Fitting a two-helix minibinder to a Rieske iron-sulfur domain

How can a small protein grip a surface where acidic side chains, exposed backbone and hydrophobic groups lie side by side? Burying a hydrophobic group is generally favorable, but a polar group that gives up its water needs a new partner. That was the problem posed by our target, a Rieske (2Fe-2S) iron-sulfur domain protein from Actinomycetes.

The target sequence: MSQPPPPHFHQVCPADDLWAGEMQEFTVGETPVLLLRTDDGAVRAVQYTCPHQDFPLSDGDFDGCTLTCGAHLWEFDAQTGRSINPDDAKLALYPVEERDGFVFVAVDGIDPFHSHA

The starting binder, two helices in 68 residues: SKAELKKEYKRLKRRARKAFKKYAKKVRKLMKKGVSEKEFDRIFAEGLKEVLEHIKAIKKFKREAKKQ

Structure prediction before any mutation:
């Protein structure tokens, strides 16, 4: 079996436009993505909707470490995408590169998780 | 300046997070009590509206800050 092709990175935004503790939504190709900058300065790209019932995570709370969905208060570790409460869900993470003053994200072959499906 | 813009962002973020914490406290109480679906939907719709207005204000601020 052949290896998958390398991911195609899209330039998303200037790195300086995404501040510590901020979340911003983007469409990367045809995929909605939530871009986060954690308090330690790292950039993460996660699925846009909560796996519970597809509520937009951008309409919730992000404290720089924990992302909380506004609908049913599901909580996720922004660094790993793993849920904290409940403890058996997760967010899809998209590869991110921060280079040349810009943020790049790849979405190929990575589907969002859905708990209701 | 950029530093002043980030300071104002943090102020707006703090207000949004305070509104979310108030909303979340109400939602957690309802989950514990097991209220009717109709009562939950009403509190959810009312409580989240305030949170969304704060989020909207932050998005508007960021759009204007990016122009500078």

Every structure and outcome here came from a computer prediction, and none from an experiment. Each design was made from the current lead, the best one so far, and compared with it. In every contact I describe, the binder's residue comes first and its partners belong to the target.

1. We began in helix 2, with Gly47 to Asp and Lys62 to Leu. Gly47 had no lasting partner, while Lys62 lay against the target's Trp19, paired with Glu22 and hydrogen-bonded to the backbone of Asp17. Predicted binding was improved, and both substitutions entered the current lead. Leu62 rested on Trp19 and Glu22, Asp47 found no regular partner, and the binder's Glu37 now reached His72. Leucine may suit the tryptophan's nonpolar face, but neither substitution was tested alone.

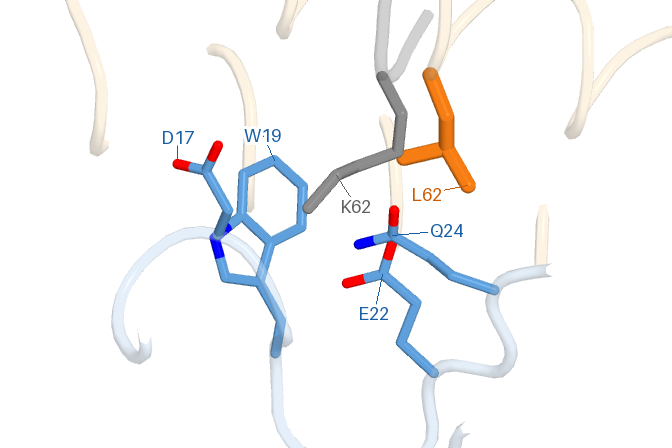
Lys62 to Leu, with the old side chain in gray, the new one in orange, and target residues Asp17, Trp19, Glu22 and Gln24 in blue. These views use one predicted model apiece and draw its polar contacts as dashes; only those that persist from model to model count as bonds in the text.

2. Next came Leu48 to Phe and Lys59 to Arg, also in helix 2. Leu48 touched the target's Phe55, and Lys59 formed salt bridges with Glu25 and Asp59 and a hydrogen bond with Ser58. This design was predicted to bind more weakly and was set aside. Phe48 reached additional residues, but Arg59 lost Glu25, and the binder's Glu37 let go of His52, Gln53 and His72. Perhaps the bulkier pair shifted the helix.

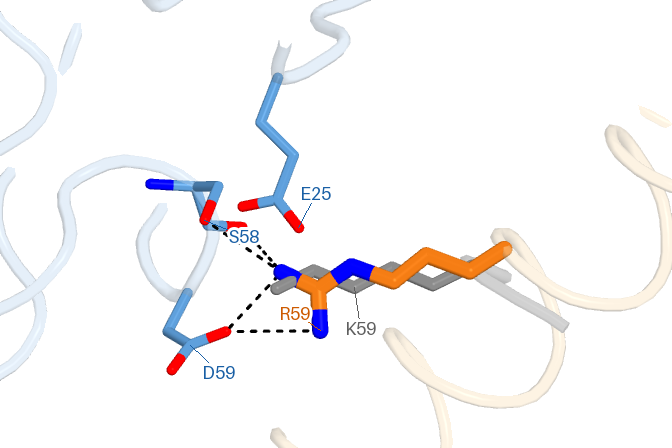
Lys59 to Arg beside the target's Glu25, Ser58 and Asp59.

3. This design combined Tyr9 to Phe and Val27 to Leu in helix 1 with Phe40 to Gln in helix 2. Tyr9 touched the target's Trp19 and Glu22 and hydrogen-bonded to the Gly21 backbone, Val27 met Leu73, and Phe40 had no consistent contact. The modelled interface improved, making this the current lead. Phe9 lay against Trp19, Gly21 and Glu22, Gln40 grazed His72, and Leu27 was joined on Leu73 by the binder's Met31. Closer nonpolar packing was a plausible reason, though no single substitution could be credited.

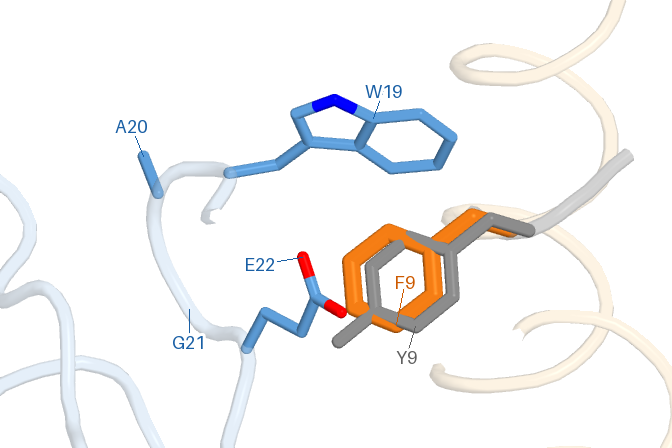
Tyr9 to Phe among the target's Trp19, Ala20, Gly21 and Glu22.

4. What about Phe20 to Leu with Phe61 to Leu? Phe20, in helix 1, spanned the target's Gly60, Asp61, Thr68, Gly70 and Leu73, whereas Phe61 only brushed Trp19. Predicted binding was sharply reduced. Leu20 kept only Asp61, Leu61 had no stable partner, and the binder's Ala24 and Arg28 came off Leu73. Glycines leave backbone exposed, and a flat ring probably covered it better than a branched chain could.

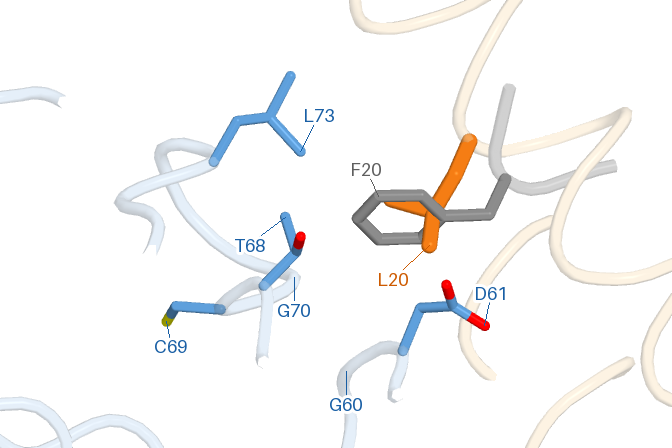
Phe20 to Leu with the target's Gly60, Asp61, Thr68, Gly70 and Leu73.

5. Glu37 to Ala and Leu52 to Ala shortened two side chains of helix 2. Glu37 hydrogen-bonded to the target's His52 and Gln53 and leaned on His72, and Leu52 touched Asp59. The pair was expected to reduce affinity greatly. Ala37 still met His72 but could not make the hydrogen bonds, and Ala52 fell short of the target. The binder's Met31 also left His72 and Leu73, so either truncation may have loosened the neighboring packing.

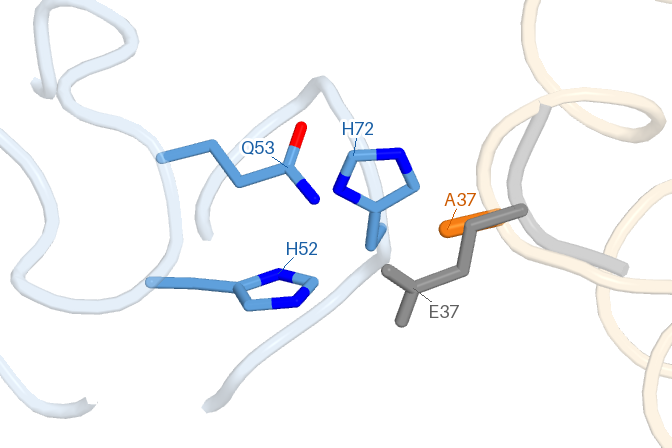
Glu37 to Ala facing the target's His52, Gln53 and His72.

6. Here the substitutions were Phe20 to Tyr, Gln40 to His and Lys66 to Asn. Phe20 occupied its glycine-lined patch, and Gln40 skimmed the target's His72. Lys66, near the end of helix 2, touched Trp19, bonded to the Asp17 backbone and paired with Glu22. The modelled interface deteriorated badly. Tyr20 gained a hydrogen bond to the Asp59 backbone but lost Thr68 and Leu73, His40 remained marginal, and Asn66 exchanged the salt bridge for a bond to Gln24. The hydroxyl may have displaced the ring, although the lost charge could also have mattered.

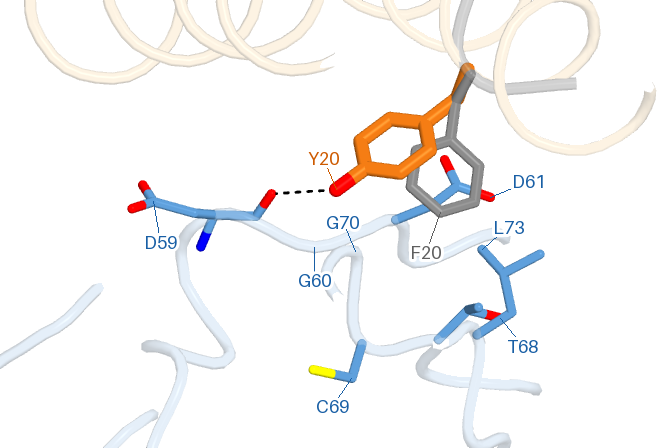
Phe20 to Tyr with the target's Asp59, Gly60, Asp61, Thr68, Gly70 and Leu73.

7. Helix 1 then received Lys2 to Arg, Lys6 to Ile and Leu27 to Gln. The old residues respectively grazed the target's Asp16, lay on Trp19 and met Leu73. Predicted binding was essentially unchanged, so the current lead stayed. Ile6 and Gln27 preserved the packing, while Arg2 and Gln27 added hydrogen bonds to the backbones of Asp16 and Ala71. Glutamine may have been tolerated because it still reached Leu73 and found a partner for its amide.

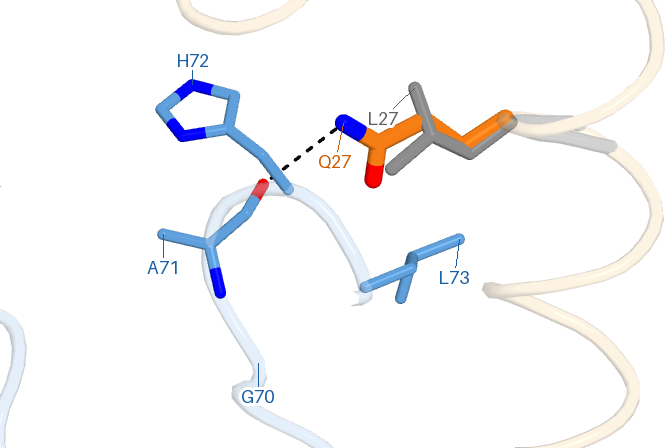
Leu27 to Gln next to the target's Gly70, Ala71, His72 and Leu73.

8. Then came Met31 to Leu, Glu37 to Gln and Lys66 to Ala. Met31 covered the target's His72 and Leu73, Glu37 bonded to His52 and Gln53, and Lys66 held Asp17, Trp19 and Glu22. The result was expected to be a much weaker binder. Leu31 retained only His72, Gln37 disengaged, and Ala66 scarcely reached Asp17. Contacts thinned at both ends of the interface, which may explain the size of the drop.

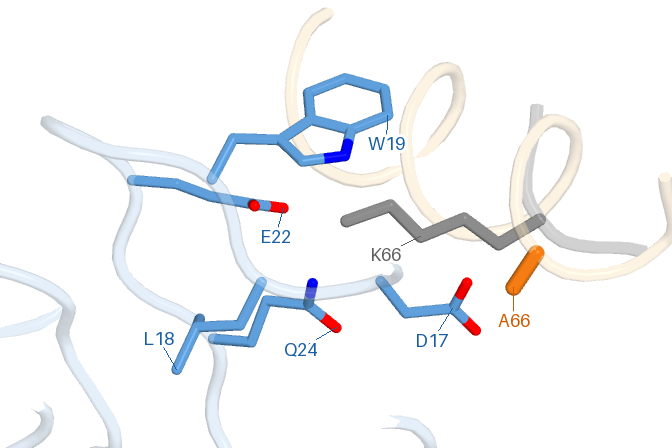
Lys66 to Ala near the target's Asp17, Trp19, Glu22 and Gln24.

9. Phe20 to Leu returned, now with Asp41 to Ala. The ring stretched between the target's Gly60 and Leu73, and Asp41, in helix 2, hydrogen-bonded to His72. This design was predicted to bind far more weakly. Leu20 touched Asp61, Thr68 and Leu73 but neither glycine, and Ala41 lost the histidine. Both Leu20 designs thus uncovered the glycines, which suggested a need for the ring, though each carried a second substitution.

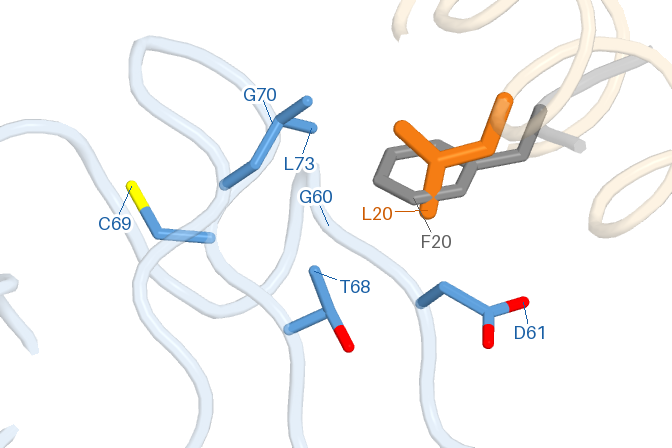
Phe20 to Leu amid the target's Gly60, Asp61, Thr68, Cys69, Gly70 and Leu73.

10. The next design made Lys13 to Tyr, Asp41 to Val and Leu52 to Asn. Lys13, in helix 1, hydrogen-bonded to the target's backbone at Gly21 and Phe62, Asp41 bonded to His72, and Leu52 rested on Asp59. Predicted binding was greatly reduced, and the binder could not be placed reliably enough to read new contacts. Tyrosine probably could not bridge two backbone carbonyls as lysine can, but any of the three might have been responsible.

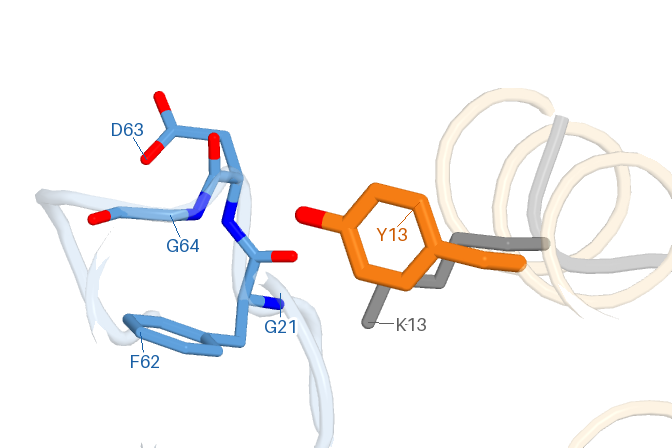
Lys13 to Tyr, with the variant laid onto the earlier design's pose, near the target's Gly21, Phe62, Asp63 and Gly64.

11. Leu27 to Val, a return to the starting residue, accompanied Glu37 to Arg. Leu27 sat on the target's Leu73, and Glu37 engaged His52, Gln53 and His72. The modelled interface deteriorated markedly. Val27 still touched Leu73, but Arg37 had no settled partner, and the binder's Asp41 lost its bond to His72. Alanine, glutamine and arginine had all forfeited Glu37's hydrogen bonds, suggesting that these loops favored a carboxylate, although none was tried alone.

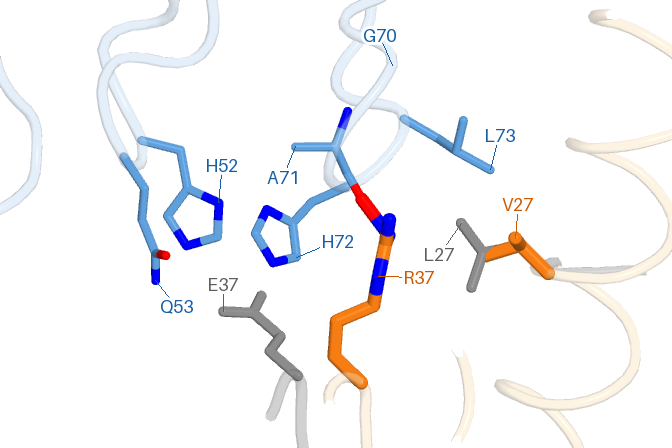
Glu37 to Arg and Leu27 to Val with the target's His52, Gln53, His72 and Leu73.

12. Lys6 to Leu, Phe9 to Tyr and Leu62 to Ala changed three residues that lay against the target's Trp19, the latter two also against Glu22. Expected affinity stayed about the same, and the current lead was retained. Leu6 and Tyr9 both covered the tryptophan, Tyr9 regained its bond to the Gly21 backbone, and Ala62 merely brushed Glu22. This region seemed forgiving, perhaps because several side chains shared the same ring.

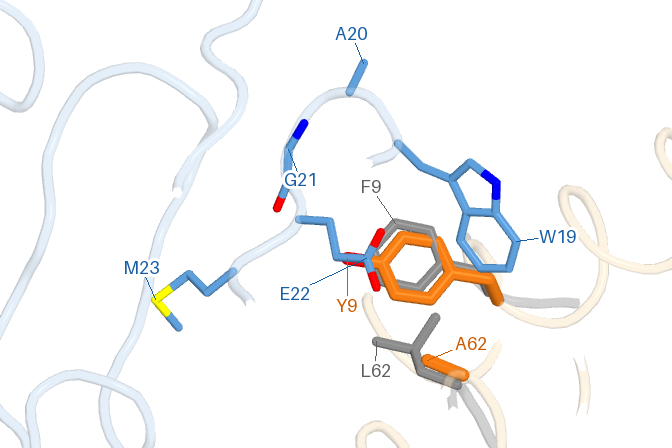
Phe9 to Tyr and Leu62 to Ala around the target's Trp19, Gly21 and Glu22.

13. Another design brought together Tyr23 to Asp, Lys59 to Val and Lys66 to Met. Tyr23 hydrogen-bonded to the target's Gly70 backbone, Lys59 paired with Glu25 and Asp59, and Lys66 paired with Glu22. These substitutions were expected to reduce affinity severely. No trustworthy arrangement of the complex emerged, leaving the new contacts unknown. Removing two positive charges and adding a negative one plausibly worked against this acidic surface.

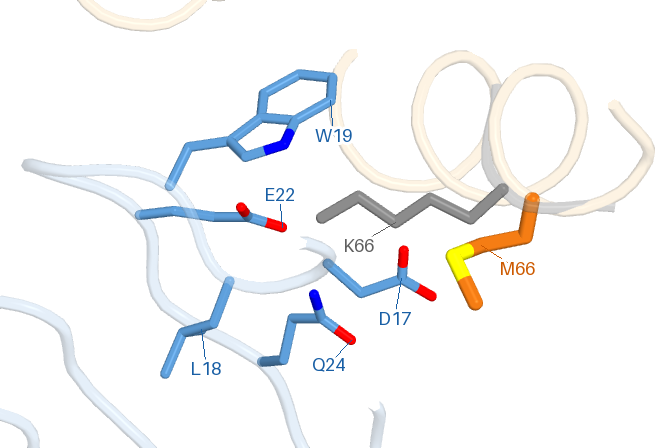
Lys66 to Met, with the variant superimposed on the earlier design's pose, beside the target's Asp17, Trp19, Glu22 and Gln24.

14. Ala24 to Ser and Leu27 to Glu altered neighboring turns of helix 1, both in contact with the target's Leu73. The design was predicted to bind much more weakly. Glu27 still reached Leu73, but Ser24 hardly did, and the binder's Arg28 slipped off it. Since glutamine had been tolerated at position 27, the likely trouble was a full negative charge beside the leucine, the hydroxyl at position 24, or both.

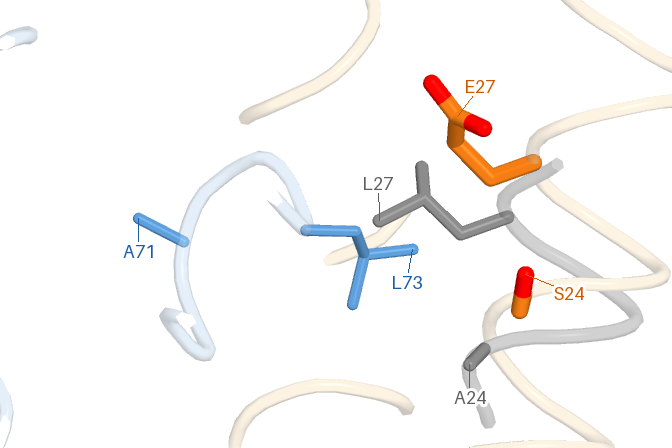
Leu27 to Glu and Ala24 to Ser beside the target's Ala71 and Leu73.

15. We then had Phe9 to Leu, Leu27 to Ala and Lys66 to Arg. Phe9 covered the target's Trp19, Gly21 and Glu22, Leu27 met Leu73, and Lys66 held Asp17, Trp19 and Glu22. A far weaker binder was expected. Leu9 kept only Trp19, Ala27 nearly lost Leu73, and Arg66 just skirted Gln24, Glu25 and Phe26. The binder's Leu62 also lost its packing, so the smaller side chains and relocated charge may together have unseated this end.

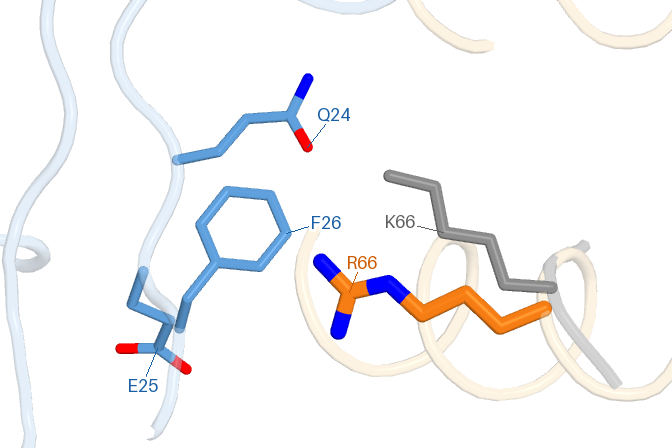
Lys66 to Arg, with the old binder laid onto the new pose, near the target's Gln24, Glu25 and Phe26.

16. This design carried Lys6 to Leu, Glu37 to Gln and Ile55 to Arg. Lys6 lay on the target's Trp19, Glu37 bonded to His52 and Gln53, and Ile55, in helix 2, touched Asp59 and Gly60. The modelled interface deteriorated greatly. Leu6 kept Trp19, and Arg55 bonded to the Ser58 backbone but left Gly60. Gln37 only grazed His72, and the binder's Met31 lost both partners. The missing carboxylate was again a suspect, as was arginine's bulk.

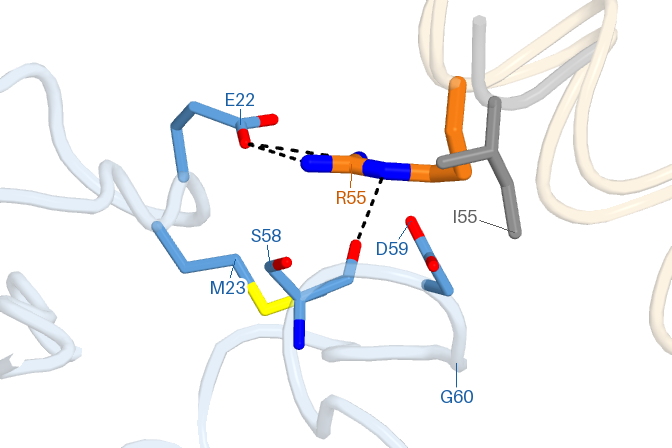
Ile55 to Arg with the target's Glu22, Met23, Ser58, Asp59 and Gly60.

The best overall was therefore design 3, which carried Tyr9 to Phe, Val27 to Leu, Phe40 to Gln, Gly47 to Asp and Lys62 to Leu. It was predicted to bind far more tightly than the starting design, and its interface was modelled with confidence.

Its sequence: SKAELKKEFKRLKRRARKAFKKYAKKLRKLMKKGVSEKEQDRIFAEDLKEVLEHIKAIKKFLREAKKQ

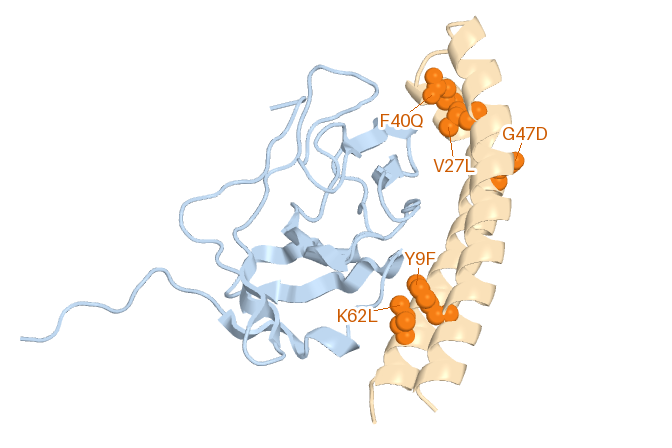
The whole final complex, with the target in pale blue, the binder in pale orange and the side chains that differ from the start as orange spheres.

So what did this target want? Substitutions always came in groups, so the lessons for single positions remained inferences. At the center, the predictions favored phenylalanine at binder position 20, over the target's Gly60 and Gly70. Beside it they favored uncharged packing on the target's Leu73, with alanine at position 24 and longer side chains at 27 and 31. Nonpolar residues at 48, 52 and 55 continued that surface along helix 2. Around the target's Trp19 there was more freedom: position 9 accepted phenylalanine or tyrosine, and positions 6 and 62 tolerated change.

The predictions also favored charge in particular places: the binder's Glu37 and Asp41 toward the target's histidines, Lys13 toward exposed backbone, and Arg17, Arg28, Lys59 and Lys66 toward its acids. They disfavored designs that put leucine or tyrosine at position 20, gave up the acids at 37 or 41, set a negative charge against the target's Leu73, or replaced the lysines at 59 and 66, even with arginine.